# A minibinder on the strand edges of a frog galectin

The binder covers two strand edges of a galectin from Anura, one near the start of the folded domain and one at the C terminus. This surface offers backbone hydrogen bonds, leucine and valine side chains, and a scattering of charges.

Target sequence: MPCITMEPTDCAVPTVACSPVKPMESAVSAATLSSPVWRPGVVLKNLNLKSGHCVEVKGFIPEGCKGFAINLGKDPANYLIHFNARFDLHGDSHKIVCNSKEANAWGAEQREDIFPFQEGSETTICFKYDEDKITLQLSSGEQFSFPIRFPTEVISYLSLESLELKSLTVE

Starting minibinder, 74 residues: EEEEEEEEEEEILIEITDADDEIEVDLIKPPGKSANGYHLEFDLEEFSSNLYYINITYSEDGKERRRTIELELQ

Modelled complex:
């Protein structure tokens, strides 16, 4: 189990999909027109992931996936990293886009030129949490890092968007 | 705070309860052993949207730790 790194993300605010279509109020399901595949399917809280440890997430990428995300941080308004793999989303094709969110404000996007993901298959991503950065190791063996942009004592929140959780390993 | 002496053969205890404190025995398969931490495997297809609590006991740096992780299925 080669888990080496931990990192949060992200940019493109993950958009949640689906909604009732009725309310005329604030809009025709517009809020839910964003992306039917962009809603947190799993949220884990109280993880207490400390610096020096890593977490490995294994999940299944559904067929037809436009993109998936893994978020690590304190809560939905504070991501140390939003890791977003985009197959066809927000004008990006086969692009990894990472960002941070602090007090509900997104930071600067960091984009990678690698994309070792395939819809309809499993993937494993390891996040190594260190004091100055989170290092990600992808199942392809490729590795990159994302800086820690604001101080936090522990990573307590993890959520997945459009990725079916299969296992979680914390070490 | 004391020295936890739990012999750590590989006994990682995991119990899952729903909001009503009832045990949901099939939410997580028996965990694989982790040298320093824990490993959780999920088989969620038969579980409804709800809030669950995963109670784990594991070894970290030679000490026994207990943690309750909240699992929210949307």
């Amino acid at each position: 189990m080669p888990c080496i790194t931990m990192e949060p993300t992200d940019c493109a605010v993950p958009t949640v999909a689906c909604s009732p279509v009725k309310p005329m109020e604030s809009a025709v399901s517009a809020a839910t027109l964003s992306s039917p595949v962009w809603r947190p399917g799993v949220v884990l809280k109280n993880l207490n992931l400390k610096s020096g440890h890593c977490v490995e997430v294994k999940g299944f990428i559904p067929e037809g996936c436009k993109g998936f995300a893994i978020n690590l941080g304190k809560d939905p308004a504070n991501y140390l990293i939003h890791f977003n793999a985009r197959f066809d989303l927000h004008g990006d094709s086969h692009k990894i886009v990472c960002n941070s969110k602090e007090a509900n404000a997104w930071g600067a996007e960091q984009r990678e030129d690698i994309f070792p993901f395939q819809e309809g298959s499993e993937t494993t991503i390891c996040f190594k949490y260190d004091e100055d950065k989170i290092t990600l190791q992808l199942s392809s063996g490729e590795q990159f890092s994302f800086p820690i942009r604001f101080p936090t004592e522990v990573i307590s929140y993890l959520s997945l968007e459009s990725l079916e959780l299969k296992s979680l390993t914390v070490e | 705070e004391e020295e936890e002496e739990e012999e750590e053969e590989e006994e990682i205890l995991i119990e899952i309860t729903d909001a009503d404190d009832e045990i949901e025995v099939d939410l997580i398969k028996p965990p694989g052993k982790s040298a320093n931490g824990y490993h959780l495997e999920f088989d969620l297809e038969e579980f409804s949207s709800n809030l669950y609590y995963i109670n784990i006991t594991y070894s970290e740096d030679g000490k026994e730790r207990r943690r309750t992780i909240e699992l929210e299925l949307q």

All structures here are models, so every effect on binding is a prediction, not a measurement.

Binder strand 3 pairs with the target from Lys166 to Val170, and binder strand 5 runs along target Gly41 to Asn48.

## Hydrophobic side chains on the paired strands

Round 1 tries L71F, enlarging a strand 5 leucine that rests against target Leu44. The variant scores below the starting design. The model cannot place it reliably, and the aromatic ring may be too bulky for the site.

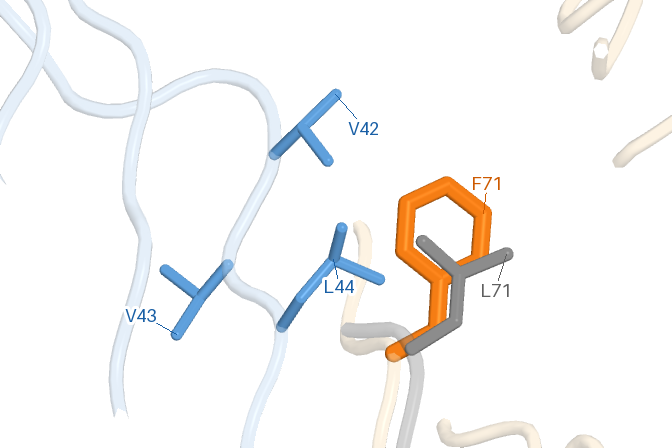
L71F beside target Val42, Val43 and Leu44, with the old side chain gray, the new one orange and the target blue. Here and below, any dashes link polar atoms that lie close in one sampled model; a bond that most other predictions lack is treated as absent in the text.

Round 2 combines L40M, E60D and I69M. Binder Leu40 pairs its backbone with target Leu168, Glu60 grazes target Lys50 and His53, and Ile69 lies against target Leu44 and Leu47. The set is predicted to be deleterious. No clear binding mode emerges to show which of these conservative changes is responsible.

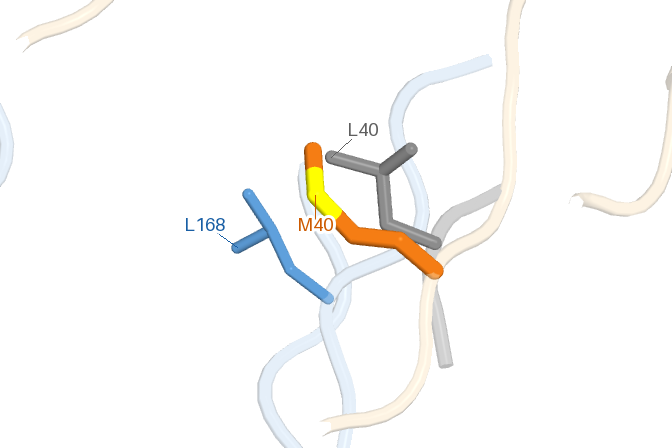
L40M beside target Leu168.

Round 3 makes L40A, E70K and L71A. The two leucines meet target Leu168 and Leu44, respectively, and binder Glu70 shares a backbone hydrogen bond with target Lys45. By the score, the variant is inferior to the start. Its placement is uncertain, though lost hydrophobic surface and a positive charge near target Lys45 are plausible costs.

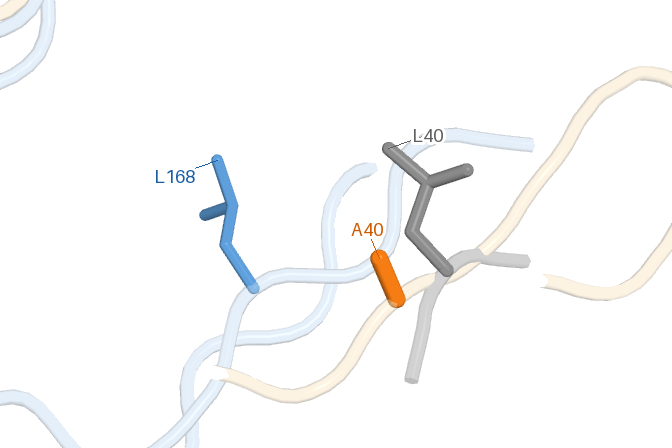
L40A next to target Leu168.

Round 4 isolates L40A, at the backbone pairing with target Leu168. This too scores below the start, with no dependable pose. Alanine can make the same backbone bond, so the leucine side chain probably adds something, perhaps support for strand 3.

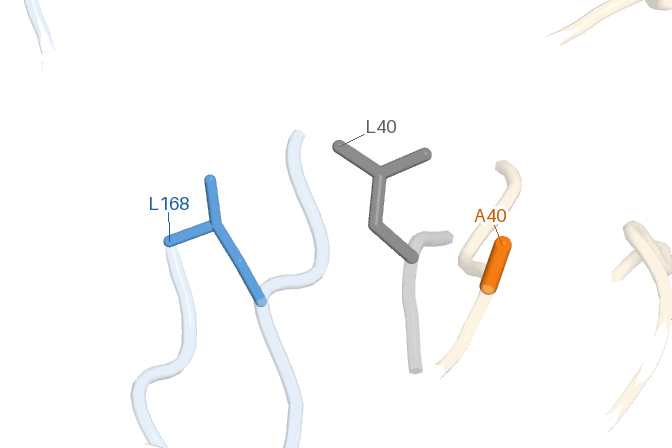
L40A with target Leu168.

## The loop after strand 3 and the face near target Lys45

Round 5 introduces L44R, E70Q and L73I. The binder's own Leu44, in a loop, brushes target Val42. Binder Glu70 pairs with target Lys45, and binder Leu73 skims target Gly41 and Val42. The combination is predicted to be beneficial and becomes the best design so far.

The binder now sits differently. Its Arg44 lies against target Glu164, its Gln70 adds packing to the backbone bond with target Lys45, and its Ile73 just reaches target Gly41. Either new contact could help, but no mutation can be credited alone.

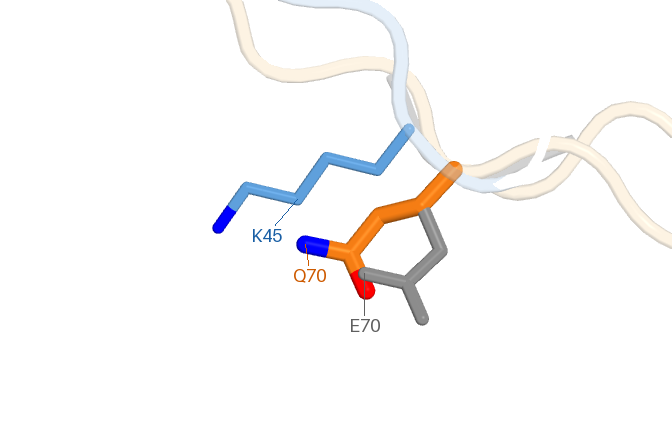
E70Q beside target Lys45.

## The target's C terminus and the adjoining strands

Round 6 tests S34N, A35E and E41R. Binder Ser34 hydrogen bonds to target Glu171, which binder Ala35 grazes, while binder Glu41 lightly contacts target Lys166 and Ser167. The variant scores far below the best design so far and has no reliable placement. Repulsion is a possible cause, since the new glutamate would be near target Glu171 and the arginine near target Lys166.

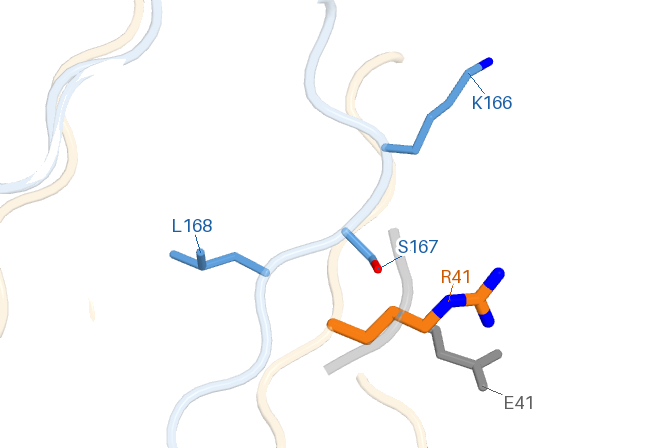
E41R near target Lys166, Ser167 and Leu168.

Round 7 brings S34W, I54R and I73F. The serine bonds to target Glu171, and the isoleucines make glancing contact with target Leu44 and Gly41, respectively. The result is strongly deleterious in the prediction. No trustworthy pose explains it, although the lost hydroxyl, added bulk or a charge near a hydrophobic patch could each contribute.

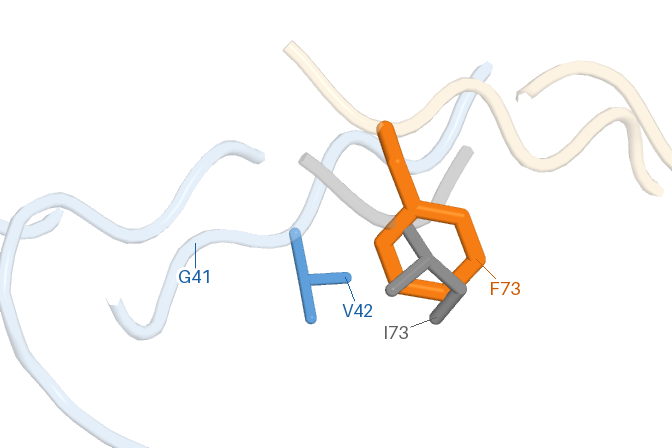
I73F near target Gly41 and Val42.

Round 8 applies Y38M, I69V and L71I. Binder Tyr38 both pairs with and leans on target Val170, while binder Ile69 and Leu71 together cover target Leu44 and Leu47. This design is far inferior by the score, and its position is unresolved. All three replacements are hydrophobic, which suggests that size and shape matter at one or more of these sites.

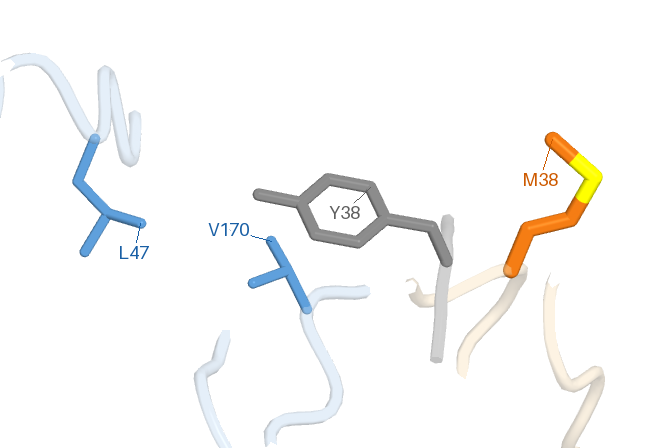
Y38M with target Leu47 and Val170.

Round 9 makes E41D, L71E and E72D. Binder Glu41 skims target Lys166 and Ser167, and binder Leu71 rests on target Leu44. Binder Glu72 pairs with target Val43 and forms a salt bridge to target Lys45. The variant scores far below the best design so far. The model offers no firm pose, but a carboxylate would suit the leucine patch poorly, and the shorter aspartate might miss the salt bridge.

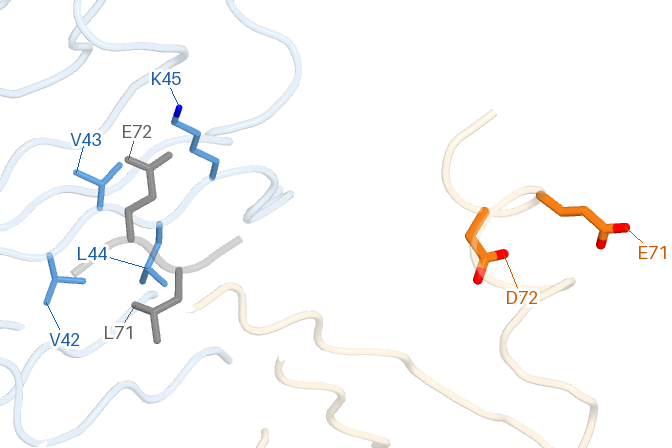
E72D and L71E along target Val42, Val43, Leu44 and Lys45.

## The binder's framework and its strand contacts

Round 10 combines V25P, P31S and T68I. Binder Val25, in a loop, and Pro31, in strand 2, have no consistent target contact. Binder Thr68 makes a backbone hydrogen bond to target Asn46. The design is far superior by the score, and all three mutations carry forward.

Binder Ile68 keeps that bond, and positions 25 and 31 still lack a steady partner. Elsewhere, binder Asn36 settles against target His53 and binder Leu40 against target Leu168, while binder Arg67 loses a hydrogen bond to the backbone of target Leu47. The mutated residues' contacts do not explain the gain. A better supported fold might, because proline tends to disrupt strands and stiffen loops, and isoleucine favors strands.

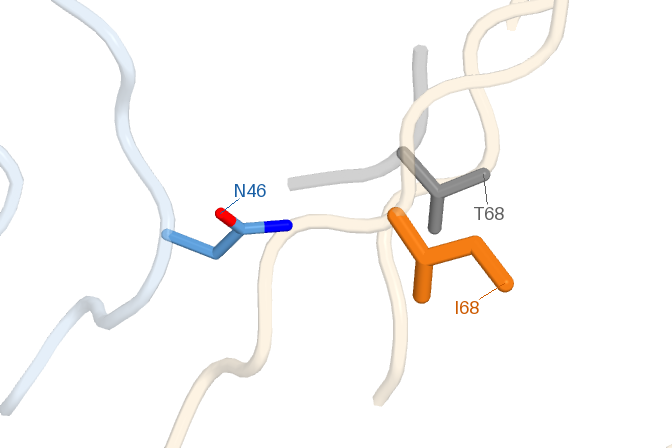
T68I beside target Asn46.

Round 11 tries L40Q, E41Q and L71S. The leucines press on target Leu168 and Leu44, respectively, and the glutamate brushes target Lys166 and Ser167. The mutations are predicted to be strongly deleterious. No convincing complex forms in the model, plausibly because polar groups replace two hydrophobic contacts at once.

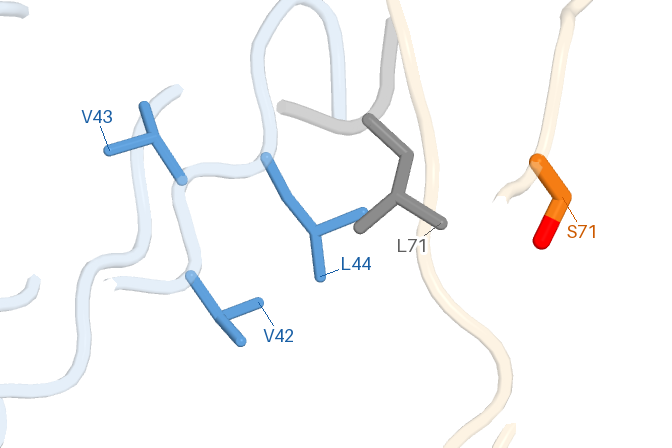
L71S near target Val42, Val43 and Leu44.

## Around target Leu165, Lys166 and Leu44

Round 12 makes R44M alone, at a binder arginine that by now has no persistent contact with the target. The variant scores above the best design so far and replaces it.

Binder Met44 nestles against target Leu165, and a flexible nonpolar chain likely suits that surface better than a charged one. The gain comes despite the loss of three contacts: binder Leu40's packing with target Leu168, Ile68's bond to target Asn46, and Glu72's salt bridge with target Lys45.

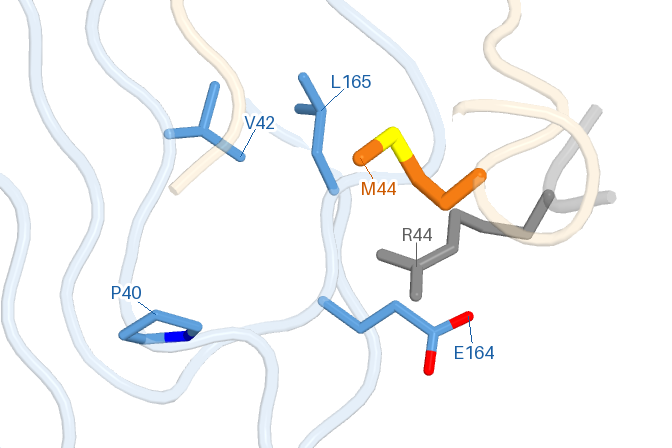
R44M among target Pro40, Val42, Glu164 and Leu165.

Round 13 reverses a charge with E41K, where the glutamate only skims target Lys166 and Ser167. By the score, this is far inferior. The lysine makes the same light contacts, so packing does not explain the drop, and repulsion from target Lys166 is a reasonable inference.

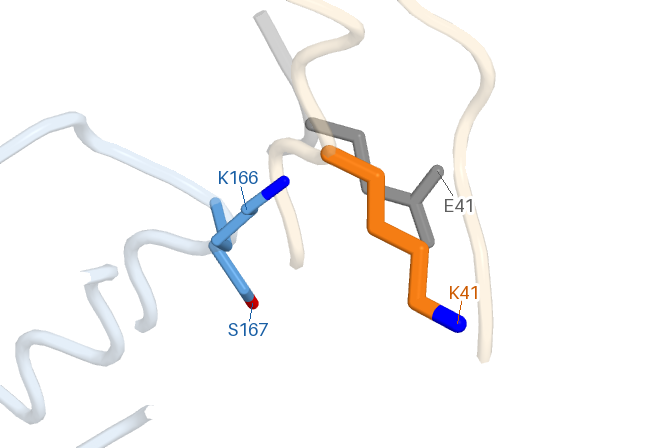
E41K near target Lys166 and Ser167.

Round 14 repeats L71F on the current design, whose leucine still lies against target Leu44. It scores far below the best design so far. The binder adopts a different pose, with its Phe71 on target Leu168. As in round 1, the ring seems not to fit where leucine does.

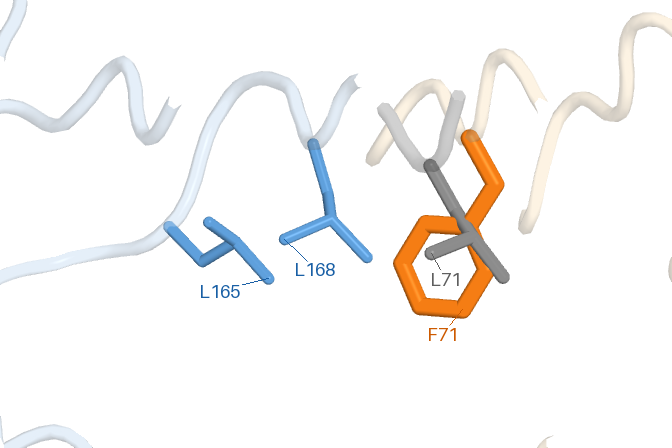
L71F with target Leu165 and Leu168.

## The approach to strand 3

Round 15 tests N36E, G37A and E41A. Binder Asn36 leans on target His53, Gly37 grazes target Val170 and Glu171, and Glu41 brushes target Lys166 and Ser167. The set is predicted to be about neutral and is not kept.

Binder Glu36 trades the histidine contact for a salt bridge with target Lys50, Ala37 rests against target Glu171, and Ala41 retains the light contacts. An acid at binder position 41 may therefore be dispensable, although gains and losses could be cancelling.

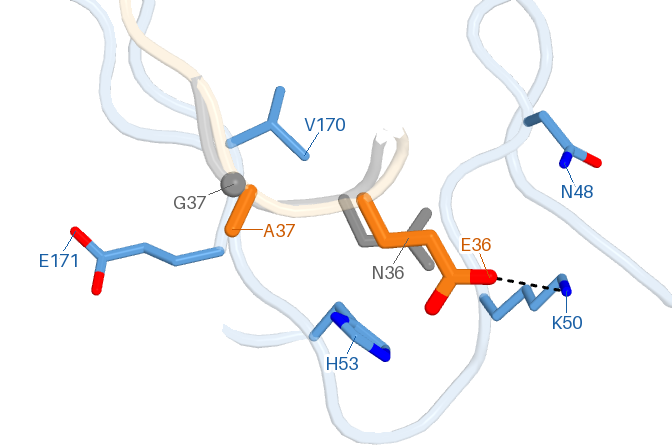
N36E and G37A with target Asn48, Lys50, His53, Val170 and Glu171.

## The whole interface

The best design overall comes from round 12 and scores far above the start. Relative to the starting sequence, it carries V25P, P31S, L44M, T68I, E70Q and L73I, and its interface is modeled with confidence.

Final sequence: EEEEEEEEEEEILIEITDADDEIEPDLIKPSGKSANGYHLEFDMEEFSSNLYYINITYSEDGKERRRIIQLEIQ

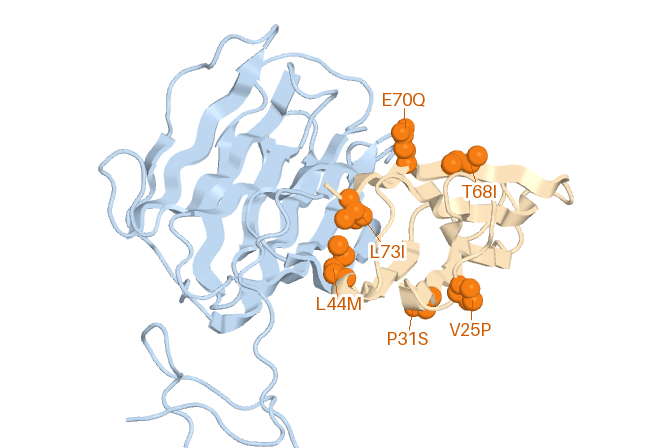
The final complex, with the target pale blue, the binder pale orange and side chains that differ from the start as orange spheres.

The predictions favor a binder that pairs with both strand edges. Binder Tyr38, Leu40 and Phe42 bond to the backbone of target Val170, Leu168 and Lys166, with binder His39 adding a hydrogen bond to target Thr169. On the other edge, binder Gln70, Glu72 and Gln74 pair with target Lys45, Val43 and Gly41.

Around those bonds, the models favor well-fitted hydrophobic side chains. Single mutations in the binder support leucine over alanine at 40, methionine over arginine at 44, and leucine over phenylalanine at 71. Binder Tyr38 on target Val170 and Ile69 on target Leu44 and Leu47 also look worth keeping, as do Gln70 and the framework changes, though that evidence comes from combinations. The predictions argue against an aromatic ring at binder position 71, a positive charge at 41 beside target Lys166 and, less directly, polar replacements for the binder's leucines at 40 and 71.